# Side-chain replacements in a nanobody against a bacterial cyclic nucleotide-binding domain-containing protein

The site on this bacterial cyclic nucleotide-binding domain-containing protein posed a mixed chemical problem. Hydrophobic side chains lay beside an acidic residue, exposed backbone and a helix bearing positive charges, so a binder had to cover nonpolar surface while finding partners for the polar groups around it. All structures and binding changes described here came from a computational model, and none was measured.

Target sequence: MIRDTPQADLFKKQLRDSLQRETLNSRAVKIARHANVYTCSDQDQMVYFIESGRIKLLMLSSQGQECILAIHSAGDLFGELCLSGLGARLETATAMTATTLKQIP

Starting nanobody: QVQLVESGGGLVRTGGSLRLSCAASGSGFRIQKWKWYRQAPGLQREWIATIYSIGPIFYASSVEGRFTGSRENEETVYLYLNNLEPEDTAVYYCEVTLEETQESYWGQGTQVTVSS

This is the structural model for those sequences.
Amino acid sequence: MIRDTPQADLFKKQLRDSLQRETLNSRAVKIARHANVYTCSDQDQMVYFIESGRIKLLMLSSQGQECILAIHSAGDLFGELCLSGLGARLETATAMTATTLKQIP
Amino acid sequence: QVQLVESGGGLVRTGGSLRLSCAASGSGFRIQKWKWYRQAPGLQREWIATIYSIGPIFYASSVEGRFTGSRENEETVYLYLNNLEPEDTAVYYCEVTLEETQESYWGQGTQVTVSS
Repeated sequence: MIRDTPQADLFKKQLRDSLQRETLNSRAVKIARHANVYTCSDQDQMVYFIESGRIKLLMLSSQGQECILAIHSAGDLFGELCLSGLGARLETATAMTATTLKQIP
Repeated sequence: QVQLVESGGGLVRTGGSLRLSCAASGSGFRIQKWKWYRQAPGLQREWIATIYSIGPIFYASSVEGRFTGSRENEETVYLYLNNLEPEDTAVYYCEVTLEETQESYWGQGTQVTVSS
């Protein structure tokens, strides 16, 4: 089977190792239904883990249309895309239900 | 497409241990994550563990410390169930999410029964 390039595999491994180390420093955060966890253009680099609830990830097209990138539930990570680059968040994360998260620095 | 086979369930006494496995087969896919769930009769399906193929392993608080996930290889994961109690009786399901498509697939489940 053909695999990703070695550079992509190395990046994923480095991200995994960093997240495992930082989980010990995580902080519990509660987000009300319909509240944003972060918005596009935010400059923070936090990654989140969902303990309960549901999170919707949205992106705006160049035409201003909303595109749902993903819906995440208990047991999922999100917010890691900003770690692959130096830029701001490209997506908005919004709670669909009352949600409890672990915020990982 | 992707076919999932859970195995390792069975009947065990309180305090016993089991090893569940989830094997994915097929071609042309890379797995992003594996999630384990369980469902007792009359109850809603409960998330219990997430195993990222490259990344961390997370557990629900109800099983943390007793259950341990591990990666065998890119196509098989295990869930070790220790110190089992009658309340752990359920059908255990595996869900796989593919890296490129974000599509999810489910197995048929494996029954775990814990007797006193």

Residues were numbered sequentially along each chain, without an antibody numbering scheme. In the starting design, which was the first lead, the binder's Lys33 and Lys35 in CDR1 formed salt bridges with target Asp76. In CDR2, Thr50 and Tyr52 hydrogen-bonded to the target's backbone, while Pro56 and Phe58 lay against its side chains. Framework Trp47 covered target Phe49, Ala74 and Gly75.

## Trial 1: tryptophan in place of Thr50

With tryptophan in place of the binder's Thr50, the predicted interface was far less stable. The threonine had hydrogen-bonded to the backbone of target Gly75. The model could not place the variant reliably, so its contacts were unknown, but a large indole probably could not fit where a small hydroxyl-bearing side chain had approached the strand.

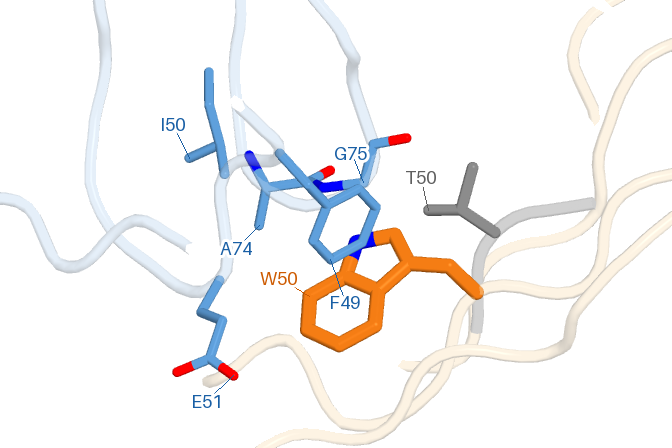
Tryptophan in place of binder Thr50 near target Phe49, Ile50, Glu51, Ala74 and Gly75, with the old side chain gray, the new one orange and target residues blue. The close-ups each come from a single predicted structure, whose polar contacts are dashed; the discussion ignores those that don't recur across predictions.

## Trial 2: lysine in place of Gln32

Our model estimated that lysine in place of Gln32, in CDR1, left binding about the same. The glutamine had no steady contact, and the lysine only grazed target Glu80. The pose shifted, bringing binder Arg71 against the like-charged target Arg16 and costing binder Lys35 its hydrogen bond to target Ser73. The replacement was not kept.

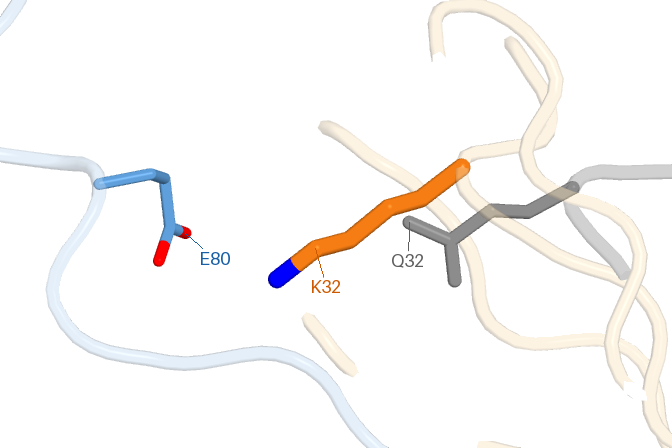
Lysine in place of binder Gln32, shown with target Glu80.

## Trial 3: leucine in place of Pro56

From what the model said, leucine in place of Pro56 likely enhanced binding. The proline had rested on Arg16 and Gln20 of the target helix. In a shifted pose, leucine kept those contacts and also reached Leu19, suggesting that its longer aliphatic side chain covered more of the helix's nonpolar surface. This variant became the current lead.

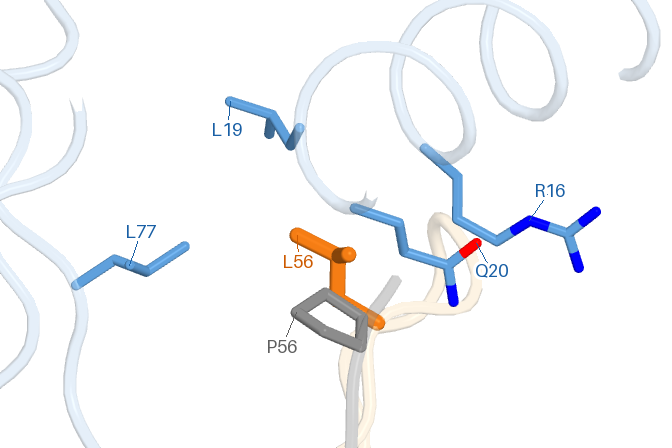
Leucine in place of binder Pro56, shown with target Arg16, Leu19, Gln20 and Leu77.

## Trial 4: glutamine in place of Thr50 and of Gly55

Glutamine in place of both Thr50 and Gly55 made predicted binding much weaker, and no trustworthy pose emerged. In the current lead, Thr50 bonded to the backbone of target Gly75, and Gly55 only skimmed target Arg16 and Gln20. Added bulk could have interfered at either position, and the effects could not be separated.

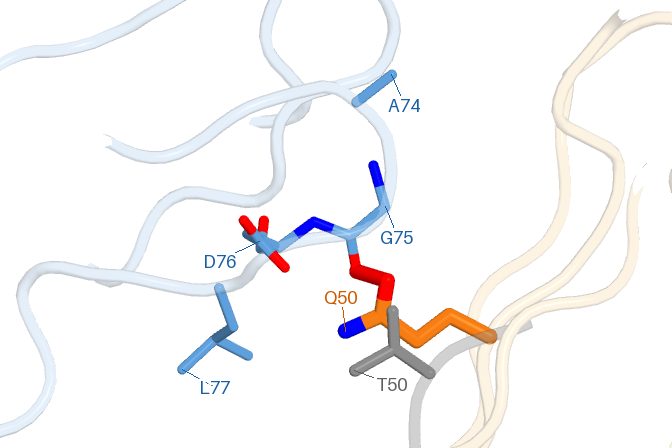
Glutamine in place of binder Thr50, shown with target Ala74, Gly75, Asp76 and Leu77.

## Trial 5: leucine in place of Phe58

With leucine in place of Phe58, the modelled interface was plausibly more stable. Either side chain lay against target Phe49 and Leu77, but the pose moved. Binder Trp47 gained contact with target Glu51, and the backbone of binder Ile54 hydrogen-bonded to target Arg16. Binder Leu56 traded target Arg16 for Leu77, while binder Arg30 left target Ile2.

The smaller side chain may have let CDR2 settle more favorably. The current lead now carried both Leu56 and Leu58.

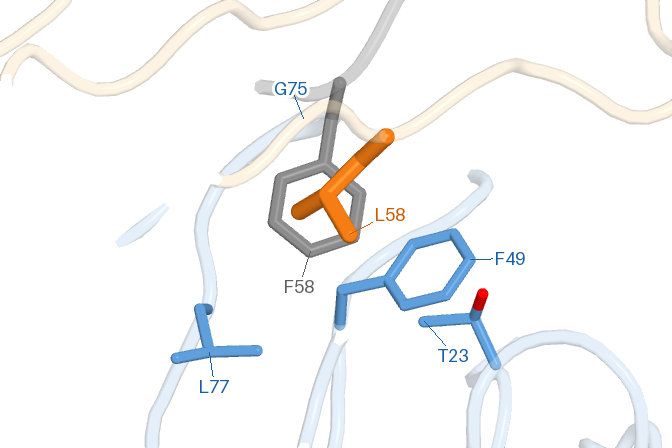
Leucine in place of binder Phe58, shown with target Thr23, Phe49, Gly75 and Leu77.

## Trial 6: phenylalanine in place of Tyr52, aspartate in place of Glu99

Our model estimated that phenylalanine in place of Tyr52, with aspartate in place of Glu99, greatly diminished binding. Tyr52 had lain against target Leu77 and hydrogen-bonded to its backbone. Phenylalanine only brushed target Gly75 and Leu77, and binder Leu56 also lost Leu77.

Glu99 in CDR3 no longer had its starting salt bridge to target Lys12, and aspartate found no steady partner either. The contacts pointed toward position 52, although this pair alone could not establish that.

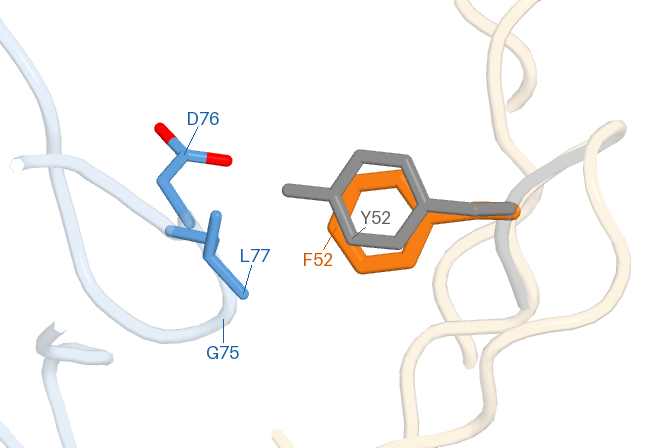
Phenylalanine in place of binder Tyr52, shown with target Gly75, Asp76 and Leu77.

## Trial 7: phenylalanine in place of Leu56

According to the model, phenylalanine in place of Leu56 likely weakened binding a great deal. The ring met the same target residues as leucine: Leu19, Gln20 and Leu77. However, the backbones of binder Ile54 and Ile57 lost their hydrogen bonds to target Arg16 and Gln20, and binder Trp47 left target Glu51. Binder Arg30 regained target Ile2. The rigid ring probably held the loop away from its polar partners on the helix.

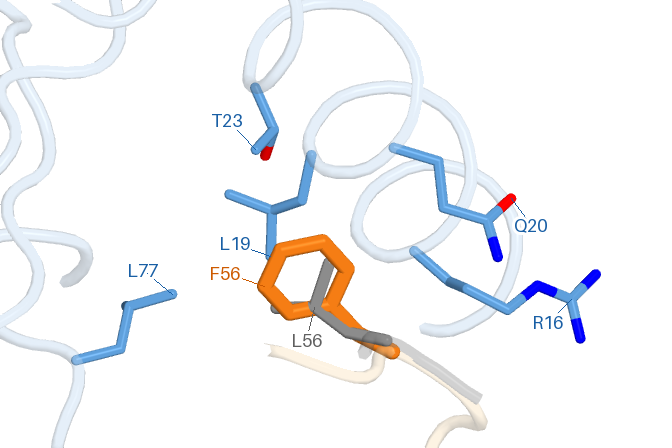
Phenylalanine in place of binder Leu56, shown with target Arg16, Leu19, Gln20, Thr23 and Leu77.

## Trial 8: valine in place of Ile54, proline in place of Leu58

Valine in place of Ile54, combined with proline in place of Leu58, made computed binding far weaker, with no dependable pose. Ile54 had met target Arg16 through side chain and backbone, and Leu58 had covered target Phe49 and Leu77. Proline lacks an amide hydrogen and could have distorted the binder's backbone, but neither replacement was isolated.

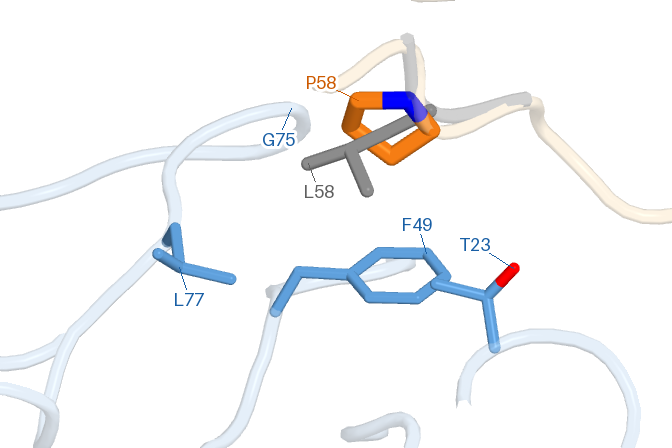
Proline in place of binder Leu58, with the variant laid onto the earlier design's pose, shown with target Thr23, Phe49, Gly75 and Leu77.

## Trial 9: valine in place of Ile54, aspartate in place of Tyr59

With valine in place of Ile54 and aspartate in place of Tyr59, the predicted interface was much less stable, and the binder's placement was uncertain. Valine shortened the side chain that had rested on target Arg16. Tyr59 had sat at the fringe of target Phe49 and Glu51, where aspartate might have been repelled by the glutamate. Either replacement could have contributed.

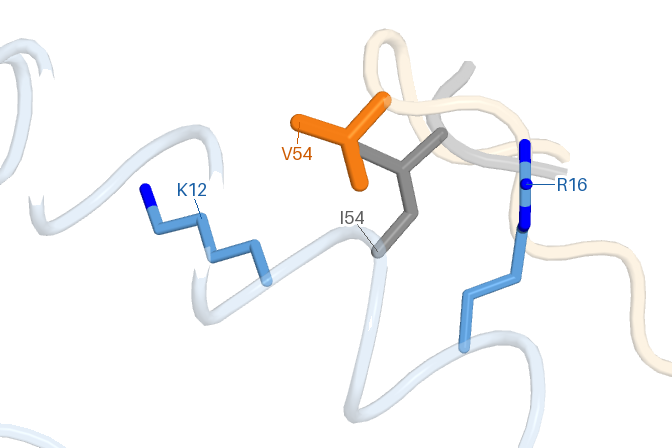
Valine in place of binder Ile54, shown with target Lys12 and Arg16.

## Trial 10: phenylalanine in place of Tyr52

Our model estimated that phenylalanine in place of Tyr52, this time alone, sharply diminished binding. The ring still lay on target Leu77 but, lacking a hydroxyl, could not bond to its backbone. Binder Leu56 lost Leu77, and the backbone bonds from binder Ile54 and Ile57 to the helix disappeared. Ile54 picked up target Leu15, and binder Arg30 approached the like-charged target Lys12.

The hydroxyl appeared to anchor the whole loop, and its removal was enough to account for trial 6.

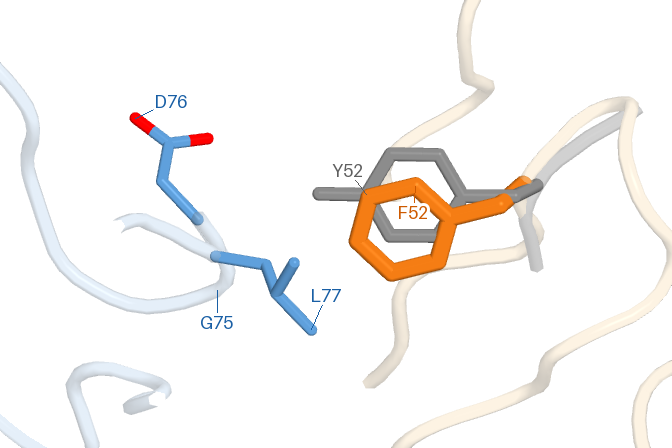
Phenylalanine in place of binder Tyr52, shown with target Gly75, Asp76 and Leu77.

## Trial 11: tyrosine in place of Lys33, proline in place of Lys35

From what the model said, tyrosine in place of Lys33 with proline in place of Lys35 likely cost a great deal of binding. The lysines had paired with target Asp76, and Lys35 had also hydrogen-bonded to target Ser73 and the Ala74 backbone while resting on Gly75. The variant gave no credible pose. Losing the positive charges was a reasonable explanation, though proline might also have disturbed the fold.

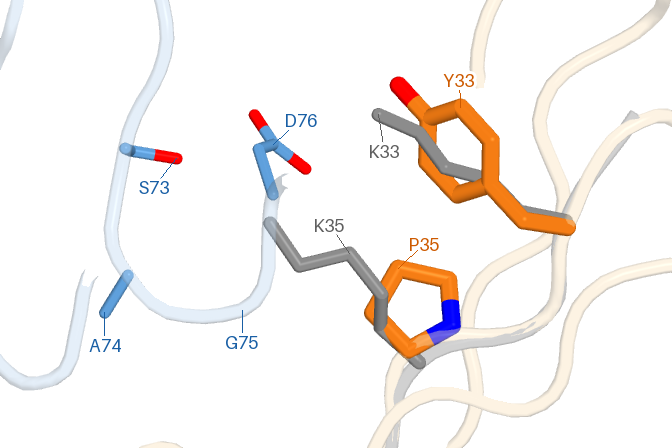
Proline in place of binder Lys35 and tyrosine in place of Lys33, with the variant laid onto the earlier design's pose, shown with target Ser73, Ala74, Gly75 and Asp76.

## Trial 12: tyrosine in place of Leu56

Tyrosine in place of Leu56 made predicted binding much weaker. It kept leucine's contacts with target Leu19, Gln20 and Leu77 and added a hydrogen bond to Thr23. Yet, as with phenylalanine, binder Ile54 and Ile57 lost their backbone bonds to the helix, and Trp47 lost target Glu51. Binder Ile54 touched target Leu15, and binder Arg30 neared target Lys12. The new hydrogen bond apparently could not repay the cost of fitting a ring here.

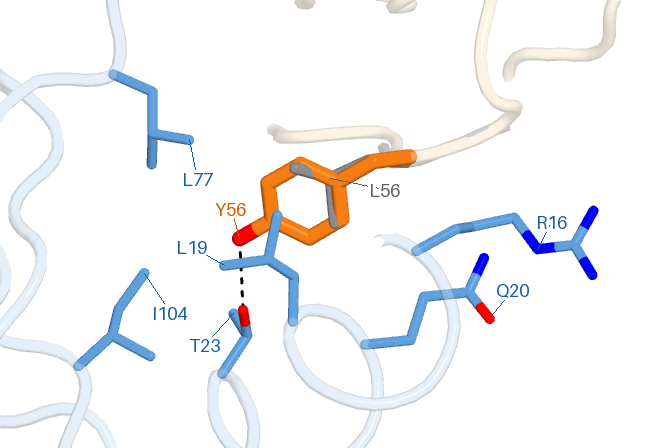
Tyrosine in place of binder Leu56, shown with target Arg16, Leu19, Gln20, Thr23, Leu77 and Ile104.

## Trial 13: proline in place of Leu56

With proline back in place of Leu56, the modelled interface was about as stable as before. Proline reached target Thr23 as well as leucine's partners Leu19, Gln20 and Leu77. Binder Ser53 took over from Ile54 in backbone bonding to target Arg16, which binder Arg71 also approached. Binder Lys35 lost its bond to target Ser73, and Trp47 left target Glu51.

Leucine's advantage in trial 3 thus seemed to depend on context, since with Leu58 present either aliphatic residue served. The current lead kept Leu56.

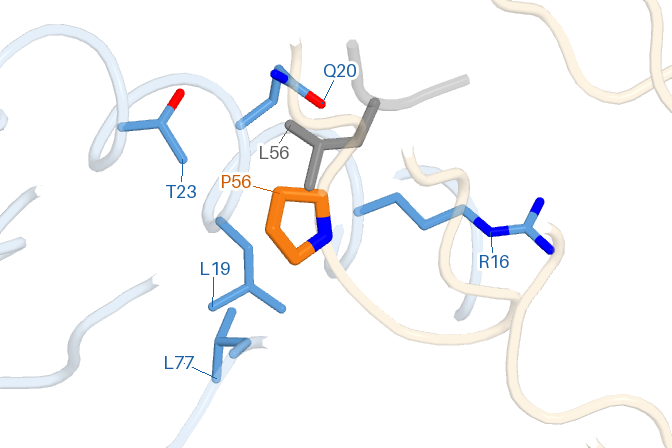
Proline in place of binder Leu56, shown with target Arg16, Leu19, Gln20, Thr23 and Leu77.

## Trial 14: glutamate in place of Gln32, phenylalanine in place of Ile57

Our model estimated that glutamate in place of Gln32, together with phenylalanine in place of Ile57, boosted binding. Position 32 had no steady target contact before or after, and Phe57 made the same backbone hydrogen bond to target Gln20 as isoleucine had. The contacts did not explain the gain, and neither replacement could be credited alone. Both were carried into the current lead.

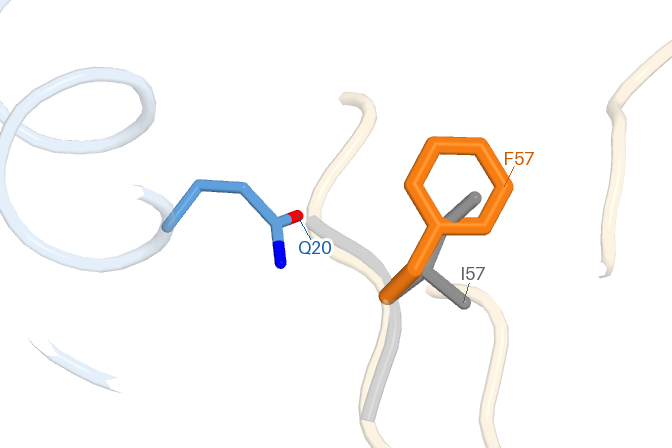
Phenylalanine in place of binder Ile57, shown with target Gln20.

## Trial 15: valine in place of Ile54, asparagine in place of Tyr59

The model indicated that valine in place of Ile54 with asparagine in place of Tyr59 likely diminished binding. Valine preserved the packing and backbone bond at target Arg16 and also reached Lys12. Asparagine grazed target Phe49 but no longer Glu51, and binder Leu56 lost target Leu77. Every variant with Val54 had fallen behind, but each carried another replacement, so valine's own effect stayed unresolved.

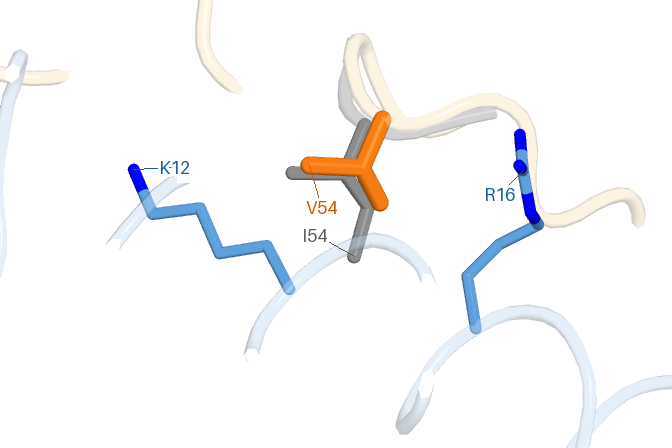
Valine in place of binder Ile54, shown with target Lys12 and Arg16.

## Trial 16: isoleucine in place of Leu58

Isoleucine in place of Leu58 made computed binding far weaker. In the current lead, leucine rested on target Phe49, whereas isoleucine touched Leu77 too. Binder Ile54 gained target Lys12, but binder Leu56 lost Leu77 and Phe57 lost its backbone bond to target Gln20. Since the isomers are the same size, branching next to the backbone probably unsettled the neighboring residues.

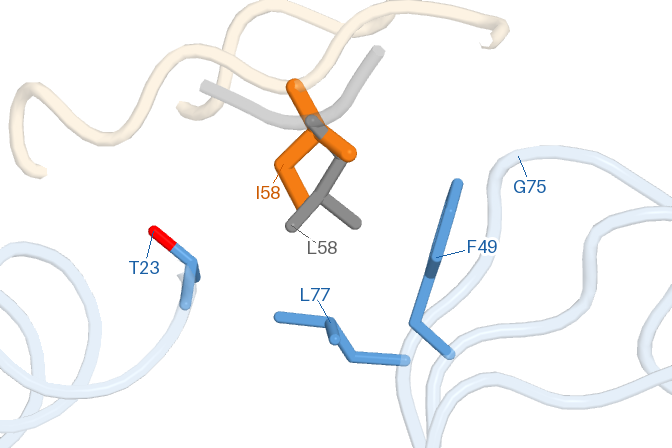
Isoleucine in place of binder Leu58, shown with target Thr23, Phe49, Gly75 and Leu77.

## The final design and what the target wanted

The best design overall came from trial 14, with Glu32, Leu56, Phe57 and Leu58. Its predicted binding was far better than the starting design's, and its interface was modelled with confidence.

Final nanobody: QVQLVESGGGLVRTGGSLRLSCAASGSGFRIEKWKWYRQAPGLQREWIATIYSIGLFLYASSVEGRFTGSRENEETVYLYLNNLEPEDTAVYYCEVTLEETQESYWGQGTQVTVSS

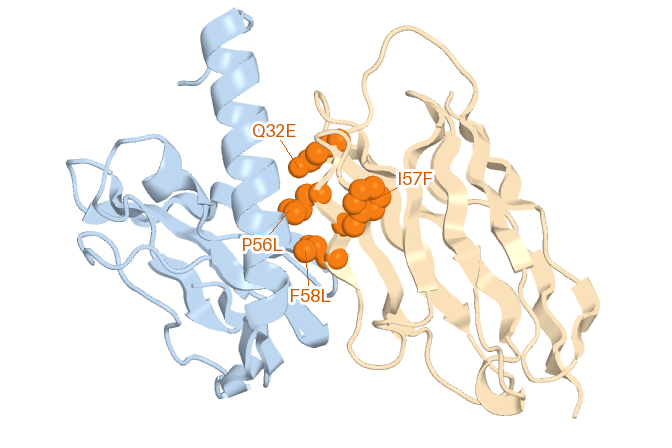
The whole final complex, with the target pale blue, the binder pale orange and side chains that differ from the start as orange spheres.

Along the target's Ser73 to Leu77 stretch, the predictions favored keeping the binder's polar anchors: positive Lys33 and Lys35 at Asp76, small Thr50 at the Gly75 backbone, and the Tyr52 hydroxyl at the Leu77 backbone. The lysines were only tested together. Framework Trp47, covering target Phe49 and its neighbors, and Ser61, hydrogen-bonded to target Glu51 and Lys102, completed the interface but were never varied.

For the nonpolar surface, the predictions favored modest aliphatic side chains: leucine or proline at binder position 56, against target Leu19, Gln20 and Leu77, and leucine at 58, against target Phe49. The leading design also kept backbone hydrogen bonds from binder positions 54 and 57 to target Arg16 and Gln20.

The predictions argued against bulk at binder position 50, loss of the hydroxyl at 52, aromatic rings at 56 and isoleucine at 58. An added local contact tended to be worth little when it cost CDR2 its backbone bonds to the helix.